Editing an antibody against shikimate kinase

The target is shikimate kinase from Gammaproteobacteria: MNTHNIILIGPMGSGKSTIGKMLAHSLDLPLLDSDKEIEQRTGATIPLIFEIEGEAGFRDREVAVIEEITRGTDWVLATGGGAILREENRRLFAERGFVVYLHASVHQQAERTAQDTQRPLLQNNDPRWWI

The starting antibody Fv, with its heavy chain (HC) and light chain (LC) each numbered sequentially: VH: DVQLQESGPSLVKPSQTLSLTCSVTGDSITSDFRSWIRKFPGNRLEYMGYVSARGIIGYNPSLKSRISITRDTSKNQYYLDLNSVTTEDTATYYCANGVPIYWGQGTLVTVSA VL: DIVLTQSPATLSVTPGNSVSLSCRASQSVHSFLHWYQQKSHESPRLLIKYASRRESGIPSRFRGRGRGTRFRLSINSVETEDFGMYFCQQNQSFSFTFGGGTKLEIK

Predicted structure:
């Protein structure tokens, strides 16, 4: 495969940033983070954007940022938990990258030494420590 | 029927602190995004800073060393303090709410010796 | 900072004619651009939000359009109450900035 466009999706607390860092490092690819990019471009925190513009305003910004940062090749993208809510994003993910869904099992991870994996190269983080 | 009314001195001497009050009626000051904006002679507008409903503060970087925005929920007021003013701070000062912006009535402040 | 350049600086028009005012951004603001009107001795009033959405109570003769870096405010059949200053403002960045304004005056 001549290009490595990997998109991590999943709920908040599924370990997208942690797994994204590990995967990007292992593959020697840059890690893109859509939430960080939104904050850098606006100079505002995501909670402030939600407060002022609501979810609809945040999602409009998210669609624009994702379209722009995924134009190239050879990257790992960590998305915000709600990025899949917009059809524009789902379409871009299907067109531009290999989508990896991160699923976390809080009880399973906390009680076992064995770990659940969804992909050969990926391991879900246990989100229990976020509660 | 939210009303925003600026109050404070119309004349301030150089090097002093310019202090303005925005009185809000028809709404709680913690229910919306509150800001200060000024209009210089010659129609140039400058956004000065804000305090969000949750209390998050942002300042224009050009003013950051001199500006303070605070609020008093018991009086339903928020405030602008601008330290060390010069004649270049002469402007009409507006309190405002929201983004997009809904403007108060404005008050002219002259900085003069 | 994102610079907004408004043109023309002054626009003279006979009532009943239509006009178009320009706002250009130094970088894309997508649709995060708003228009305000300020008449003499009054506070600015929101006309158009998010490039094209008229604020409640604004007459339909005011129309906004544009996306990215180029925006226009149109006023069809200018009325005498429309004379005054017009400003654009962006919130793509929360370092909010305004255009320099266009004065609409009677010809």
């Amino acid at each position: 495969m001549n290009t490595h466009n990997i998109i991590l999706i999943g709920p908040m607390g599924s370990g997208k940033s942690t797994i994204g860092k590990m995967l990007a490092h292992s593959l020697d690819l840059p890690l893109l983070d859509s939430d960080k990019e939104i904050e850098q471009r606006t100079g505002a925190t995501i909670p402030l954007i939600f407060e002022i513009e609501g979810e609809a305003g945040f999602r409009d910004r998210e669609v624009a940022v994702i379209e722009e940062i995924t134009r190239g090749t050879d990257w790992v993208l960590a998305t915000g938990g709600g990025a899949i809510l917009r059809e524009e994003n789902r379409r871009l993910f299907a067109e531009r990258g290999f989508v990896v869904y991160l699923h976390a099992s809080v009880h399973q991870q906390a009680e076992r030494t064995a770990q659940d994996t969804q992909r050969p190269l990926l391991q879900n983080n246990d989100p229990r420590w976020w509660i | 029927d939210v009303q925003l009314q600026e109050s404070g001195p119309s004349l301030v001497k150089p090097s002093q602190t310019l202090s303005l009050t925005c009185s809000v009626t028809g709404d709680s000051i913690t229910s919306d995004f509150r800001s200060w904006i000024r209009k210089f002679p010659g129609n140039r507008l400058e956004y000065m800073g804000y305090v969000s409903a949750r209390g998050i503060i942002g300042y224009n970087p050009s003013l950051k060393s001199r500006i303070s925005i605070t609020r008093d929920t018991s009086k339903n007021q928020y405030y602008l303090d601008l330290n060390s003013v010069t004649t270049e701070d002469t402007a009409t000062y507006y309190c405002a709410n929201g983004v997009p912006i809904y403007w108060g009535q404005g008050t002219l402040v002259t900085v003069s010796a | 900072d994102i610079v907004l350049t408004q043109s023309p600086a002054t626009l003279s028009v006979t009532p009943g004619n239509s006009v178009s005012l320009s706002c250009r951004a130094s970088q894309s603001v997508h649709s995060f651009l708003h228009w305000y009107q300020q008449k003499s001795h009054e506070s600015p009033r929101l006309l158009i939000k998010y490039a094209s959405r008229r604020e409640s109570g604004i007459p339909s003769r005011f129309r906004g359009r544009g996306r990215g870096t180029r925006f226009r405010l149109s006023i069809n059949s200018v009325e005498t109450e429309d004379f005054g200053m017009y400003f654009c403002q962006q919130n793509q960045s929360f370092s909010f900035t305004f255009g320099g304004g266009t004065k609409l005056e009677i010809k």

Every structure and binding outcome here is a computed prediction, not a measurement.

If LC His30Leu is made, binding to the target is likely to be better. The histidine rests against target Ala64 and hydrogen-bonds to Glu68. Leucine gives up that bond but lies along Ala64, Val65 and Glu68, which suggests that this stretch of helix rewards nonpolar coverage. The pose also shifts, moving HC Tyr50 from target Leu48 to Ile52. This mutant becomes the current lead.

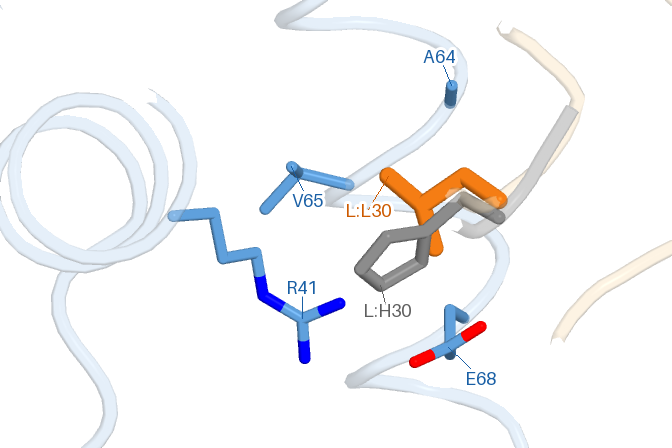
LC His30Leu near target Ala64, Val65 and Glu68, with the old binder overlaid on the new pose, the old side chain gray, the new one orange and target residues blue. In every panel, a dashed line is a polar contact in that particular model; only those that persist from model to model count as bonds in the text.

The HC Ala53Lys/LC Leu30Phe mutant is predicted to bind less strongly than the current lead. Lysine, like alanine, only grazes target Glu51. Phenylalanine keeps the leucine's partners and adds target Arg41, while nearby LC Phe32 trades target Ala64 for Asp60. These contacts do not clearly explain the drop, and both edits are discarded.

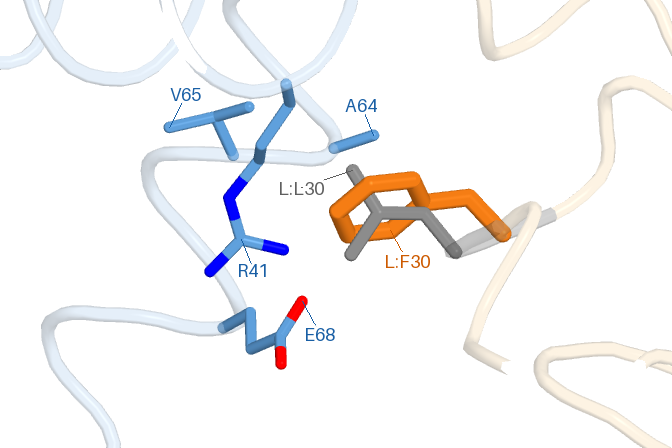
LC Leu30Phe beside target Arg41, Ala64, Val65 and Glu68.

With LC Ser31Lys/Phe94Tyr, the binder is predicted to grip the target better. Tyrosine keeps the backbone hydrogen bond to target Thr42 and still nestles among Ala44, Leu48, Ile49 and Ile52, while adding a hydrogen bond to Glu53. A ring tipped with a hydroxyl plausibly suits a greasy patch with an acid at its edge. Position 31 stays peripheral, brushing target Asp60 instead of Ala64. Neither edit is tested alone, and both join the current lead.

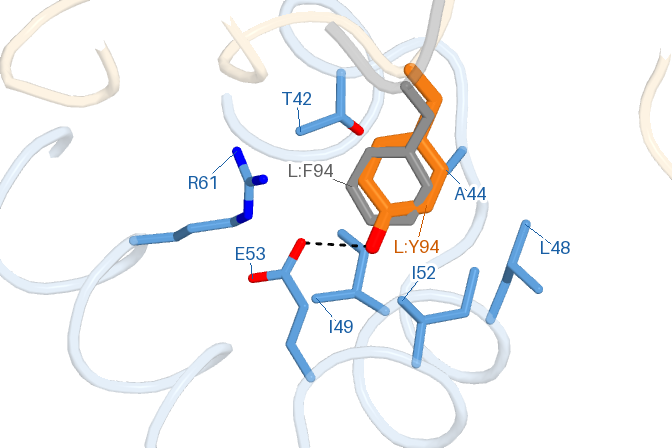
LC Phe94Tyr among target Thr42, Ala44, Leu48, Ile49, Ile52, Glu53 and Arg61.

Taken on its own, HC Arg54Leu is predicted to disfavor binding strongly. Arginine lies against target Glu51 and makes a backbone hydrogen bond with it. In the mutant the antibody adopts a different pose, with the leucine against target Leu32. A greasy residue may be a poor neighbor for the glutamate, so the arginine stays.

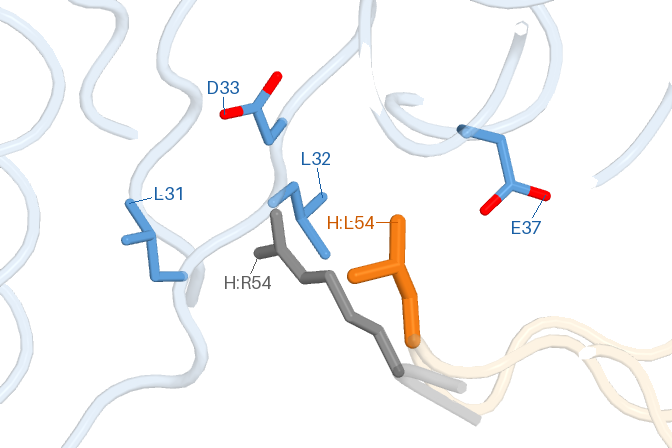
HC Arg54Leu near target Leu31, Leu32, Asp33 and Glu37, with the old binder overlaid on the new pose.

If HC Arg54Lys and LC Leu30Phe/Gln92Thr/Tyr94Ile are made, binding is likely to be much poorer. Lysine preserves the contacts with target Glu51, but as the pose shifts, Phe30 misses target Val65 and Thr92 lets go of Arg41, which Phe30 now touches. Ile94 keeps only the backbone bond to target Thr42. Losing the ring's contacts is a plausible cause, though the other edits could contribute.

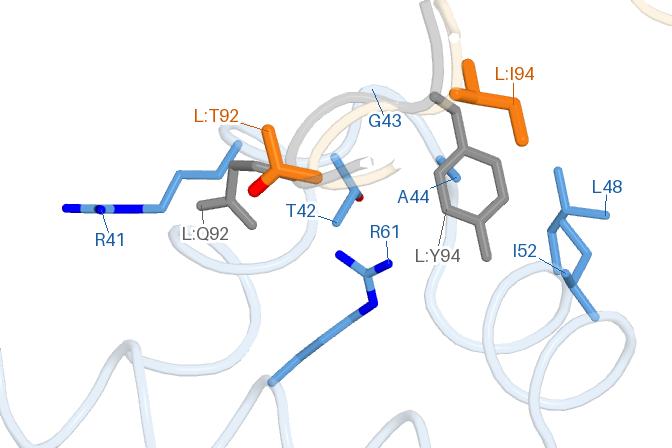
LC Tyr94Ile/Gln92Thr with target Arg41, Thr42, Ala44, Leu48, Ile52 and Arg61.

The HC Ser52His mutant is expected to bind far less strongly than the current lead. Serine sits against target Glu51 and hydrogen-bonds to it. With histidine, the model cannot place the antibody reliably, so there are no new contacts to read. The ring may simply be too bulky for this spot.

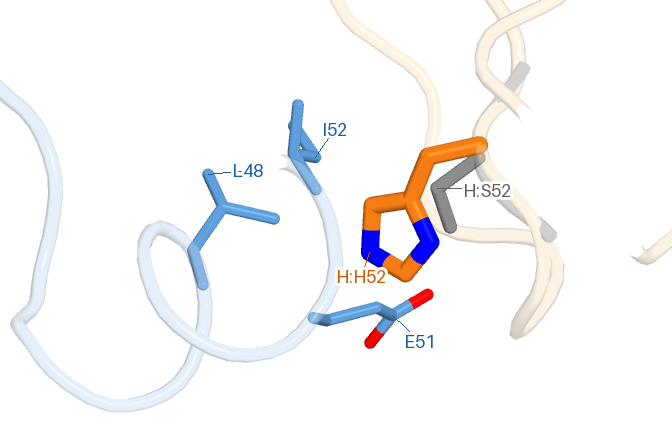
HC Ser52His overlaid on the earlier pose, near target Leu48, Glu51 and Ile52.

With LC Tyr94Thr, the binder is expected to grip the target much worse. Threonine retains the backbone bond to target Thr42 and adds a side-chain bond to that residue's backbone. However, it leaves Ala44, Leu48, Ile49 and Ile52 and loses the bond to Glu53, while HC Ile56 also comes off target Leu48. This lone edit suggests that a local hydrogen bond cannot replace the ring's reach.

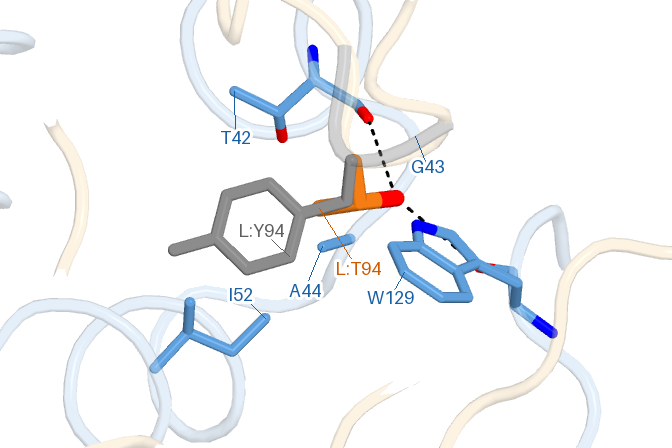
LC Tyr94Thr with target Thr42, Gly43, Ala44, Ile52 and Trp129, the old binder overlaid on the new pose.

Taken together, LC Leu30His/Gln92Glu/Ser93Asp/Tyr94Phe appear to lower predicted binding sharply. Positions 30 and 94 revert to their starting residues, giving up contact with target Val65 and the hydrogen bond to Glu53, although His30 bonds to Glu68 again. Glu92 loses target Arg41, Asp93 settles against Thr42, and the pose shifts. The added acids may also be unwelcome on a target face rich in glutamate.

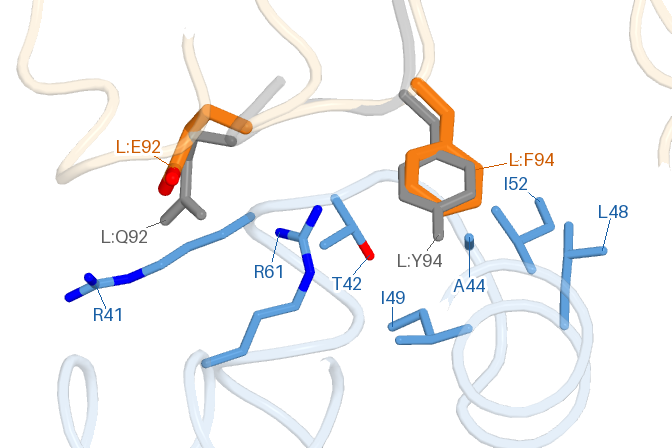
LC Tyr94Phe/Gln92Glu with target Arg41, Thr42, Ala44, Leu48, Ile49, Ile52 and Arg61.

If HC Phe33Trp/Arg54Asn and LC Leu30Trp/Phe32Tyr are made, binding is likely to be much poorer. Trp33 still meets target Ile52, and Asn54 gains a hydrogen bond to Glu51. On the LC, Trp30 retains only target Ala64, while Tyr32 leaves Ala64 and bonds to the backbone of Arg61. The pose shifts, and the new polar contacts apparently fail to offset thinner coverage of the helix.

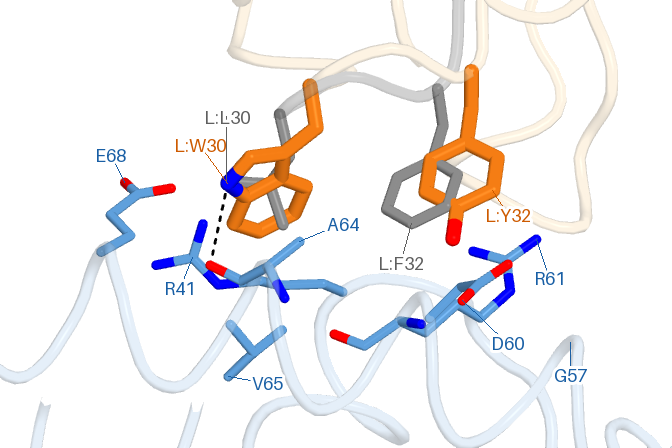
LC Leu30Trp/Phe32Tyr beside target Arg41, Asp60, Arg61, Ala64, Val65 and Glu68.

The LC Leu30His mutant is predicted to bind far less strongly than the current lead. This time the histidine makes no bond to target Glu68 and merely skims Ala64, and LC Phe32 loses Ala64 as the pose shifts. Reversing the first edit in a newer background supports the idea that leucine fits this surface particularly well.

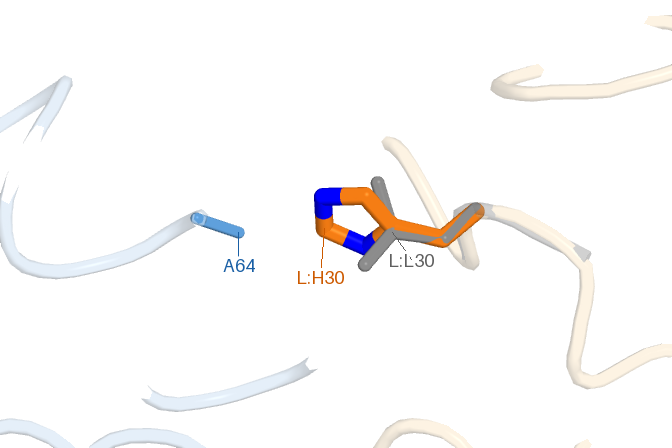
LC Leu30His near target Ala64, with the old binder overlaid on the new pose.

With HC Tyr50Met/Ser52Arg and LC Leu30Asn/Lys31Arg, the binder is predicted to grip the target much worse. The antibody slides: HC positions 50 and 52 leave target Ile52 and Glu51 for the area around Gln40, and HC Arg54 loses Glu51 too. LC Asn30 abandons its helix patch to bond with target Glu53, and Arg31 lands on Ile52. With so much rearranged, no single edit can be blamed.

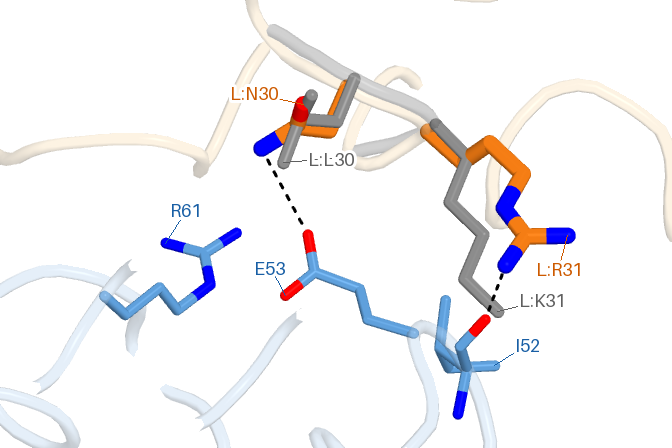
LC Leu30Asn/Lys31Arg near target Ile52, Glu53 and Arg61, with the old binder overlaid on the new pose.

Taken as a set, LC Phe32Arg/Asn91Gln/Ser93Arg/Tyr94Asp are predicted to disfavor binding strongly, and no trustworthy pose emerges. In the current lead, Phe32 and Asn91 both engage target Arg61, and Ser93 is marginal. Putting a positive charge beside that arginine, and an acid in the tyrosine's greasy site next to target Glu53, could each be costly.

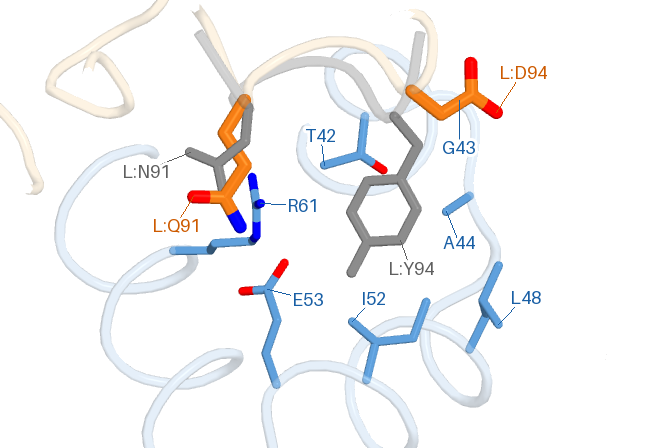
LC Tyr94Asp/Asn91Gln overlaid on the earlier pose, near target Thr42, Ala44, Leu48, Ile52, Glu53 and Arg61.

If HC Ile56Leu and LC Ser28Gly/Asn91Leu/Tyr94Ile are made, binding is likely to be poorer. Leu56 keeps target Glu51 but loses Leu48, Gly28 drops already faint contacts, and Leu91 preserves the backbone bond to target Arg61. Ile94 holds target Thr42 and Ala44 but falls short of Leu48, Ile49, Ile52 and Glu53, again hinting that this position needs a ring.

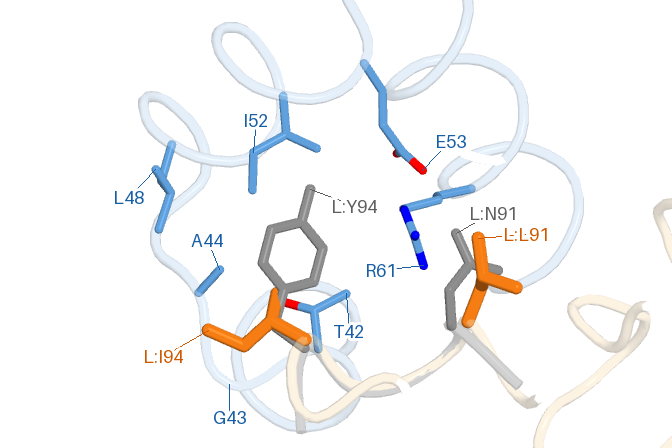
LC Tyr94Ile/Asn91Leu with target Thr42, Ala44, Leu48, Ile52, Glu53 and Arg61.

The HC Phe33Ala/Gly55Leu mutant is expected to bind far less strongly than the current lead. Phenylalanine presses on target Ile52, whereas alanine hardly reaches it. Leu55 makes no lasting contact, where glycine just brushed target Glu51. Uncovering Ile52 may be the cost, though replacing a flexible glycine could also strain the loop.

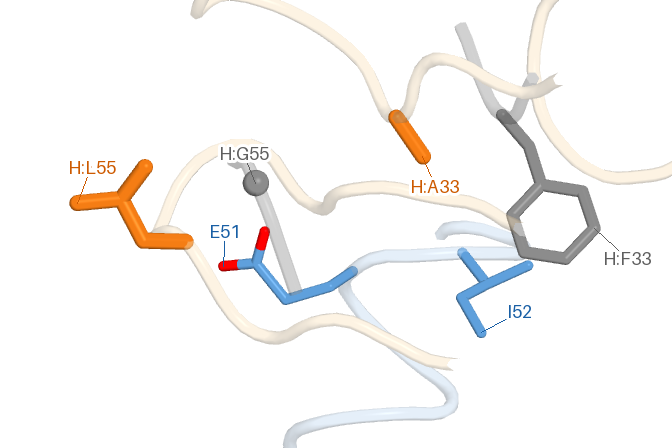
HC Phe33Ala/Gly55Leu near target Glu51 and Ile52.

With HC Ser52Thr/Ile56Thr and LC Asn91Thr/Gln92Ile, the binder is predicted to grip the target better. Thr52 keeps the hydrogen bond to target Glu51 and now touches Ile52, while Thr56 swaps nonpolar contacts with Leu48 and Glu51 for a hydrogen bond to Glu51. Small hydroxyl side chains seem well matched to this acid. Thr91 and Ile92 retain their backbone bonds to target Arg61, and Ile92 stays against Arg41 while adding a backbone bond to Thr42. HC Arg54 loses its backbone bond to target Glu51, and LC Tyr94 loses Leu48. All four edits are kept, with the credit shared.

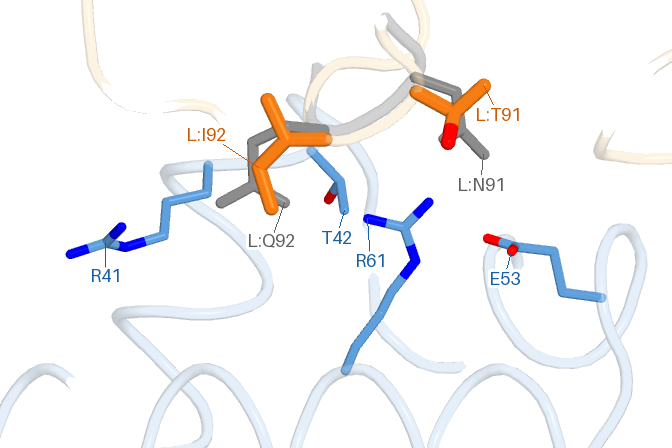
LC Gln92Ile/Asn91Thr with target Arg41, Thr42, Glu53 and Arg61.

This mutant is the best overall, with a confidently modelled interface and far better predicted binding than the start. It carries HC Ser52Thr/Ile56Thr and LC His30Leu/Ser31Lys/Asn91Thr/Gln92Ile/Phe94Tyr.

The final sequence: VH: DVQLQESGPSLVKPSQTLSLTCSVTGDSITSDFRSWIRKFPGNRLEYMGYVTARGTIGYNPSLKSRISITRDTSKNQYYLDLNSVTTEDTATYYCANGVPIYWGQGTLVTVSA VL: DIVLTQSPATLSVTPGNSVSLSCRASQSVLKFLHWYQQKSHESPRLLIKYASRRESGIPSRFRGRGRGTRFRLSINSVETEDFGMYFCQQTISYSFTFGGGTKLEIK

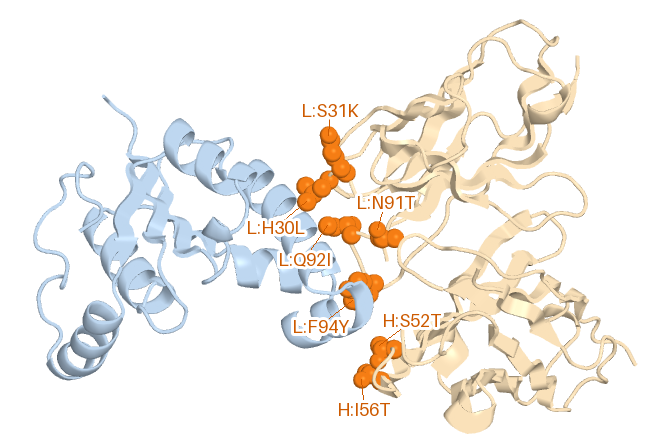
The final complex, with the target pale blue, the binder pale orange and side chains that differ from the start as orange spheres.

The predictions favor a binder that covers this target's nonpolar patches and hydrogen-bonds to the charged residues beside them. On the LC, that means tyrosine at 94 to span target Ala44, Ile49 and Ile52 and reach Glu53, leucine at 30 along Ala64, Val65 and Glu68, and phenylalanine at 32 against Arg61 and Ala64. LC 91 and 92 contribute backbone bonds, with threonine and isoleucine in the best combination. On the HC, the favored arrangement has aromatic rings at 33 and 50 over target Ile52, and threonines at 52 and 56 with arginine at 54 around Glu51.

The clearest things to avoid, each predicted to be costly on its own, are threonine at LC 94, histidine at LC 30 or HC 52, and leucine at HC 54. Large rings at LC 30 and isoleucine or aspartate at LC 94 also look unfavorable, though they appear only alongside other edits.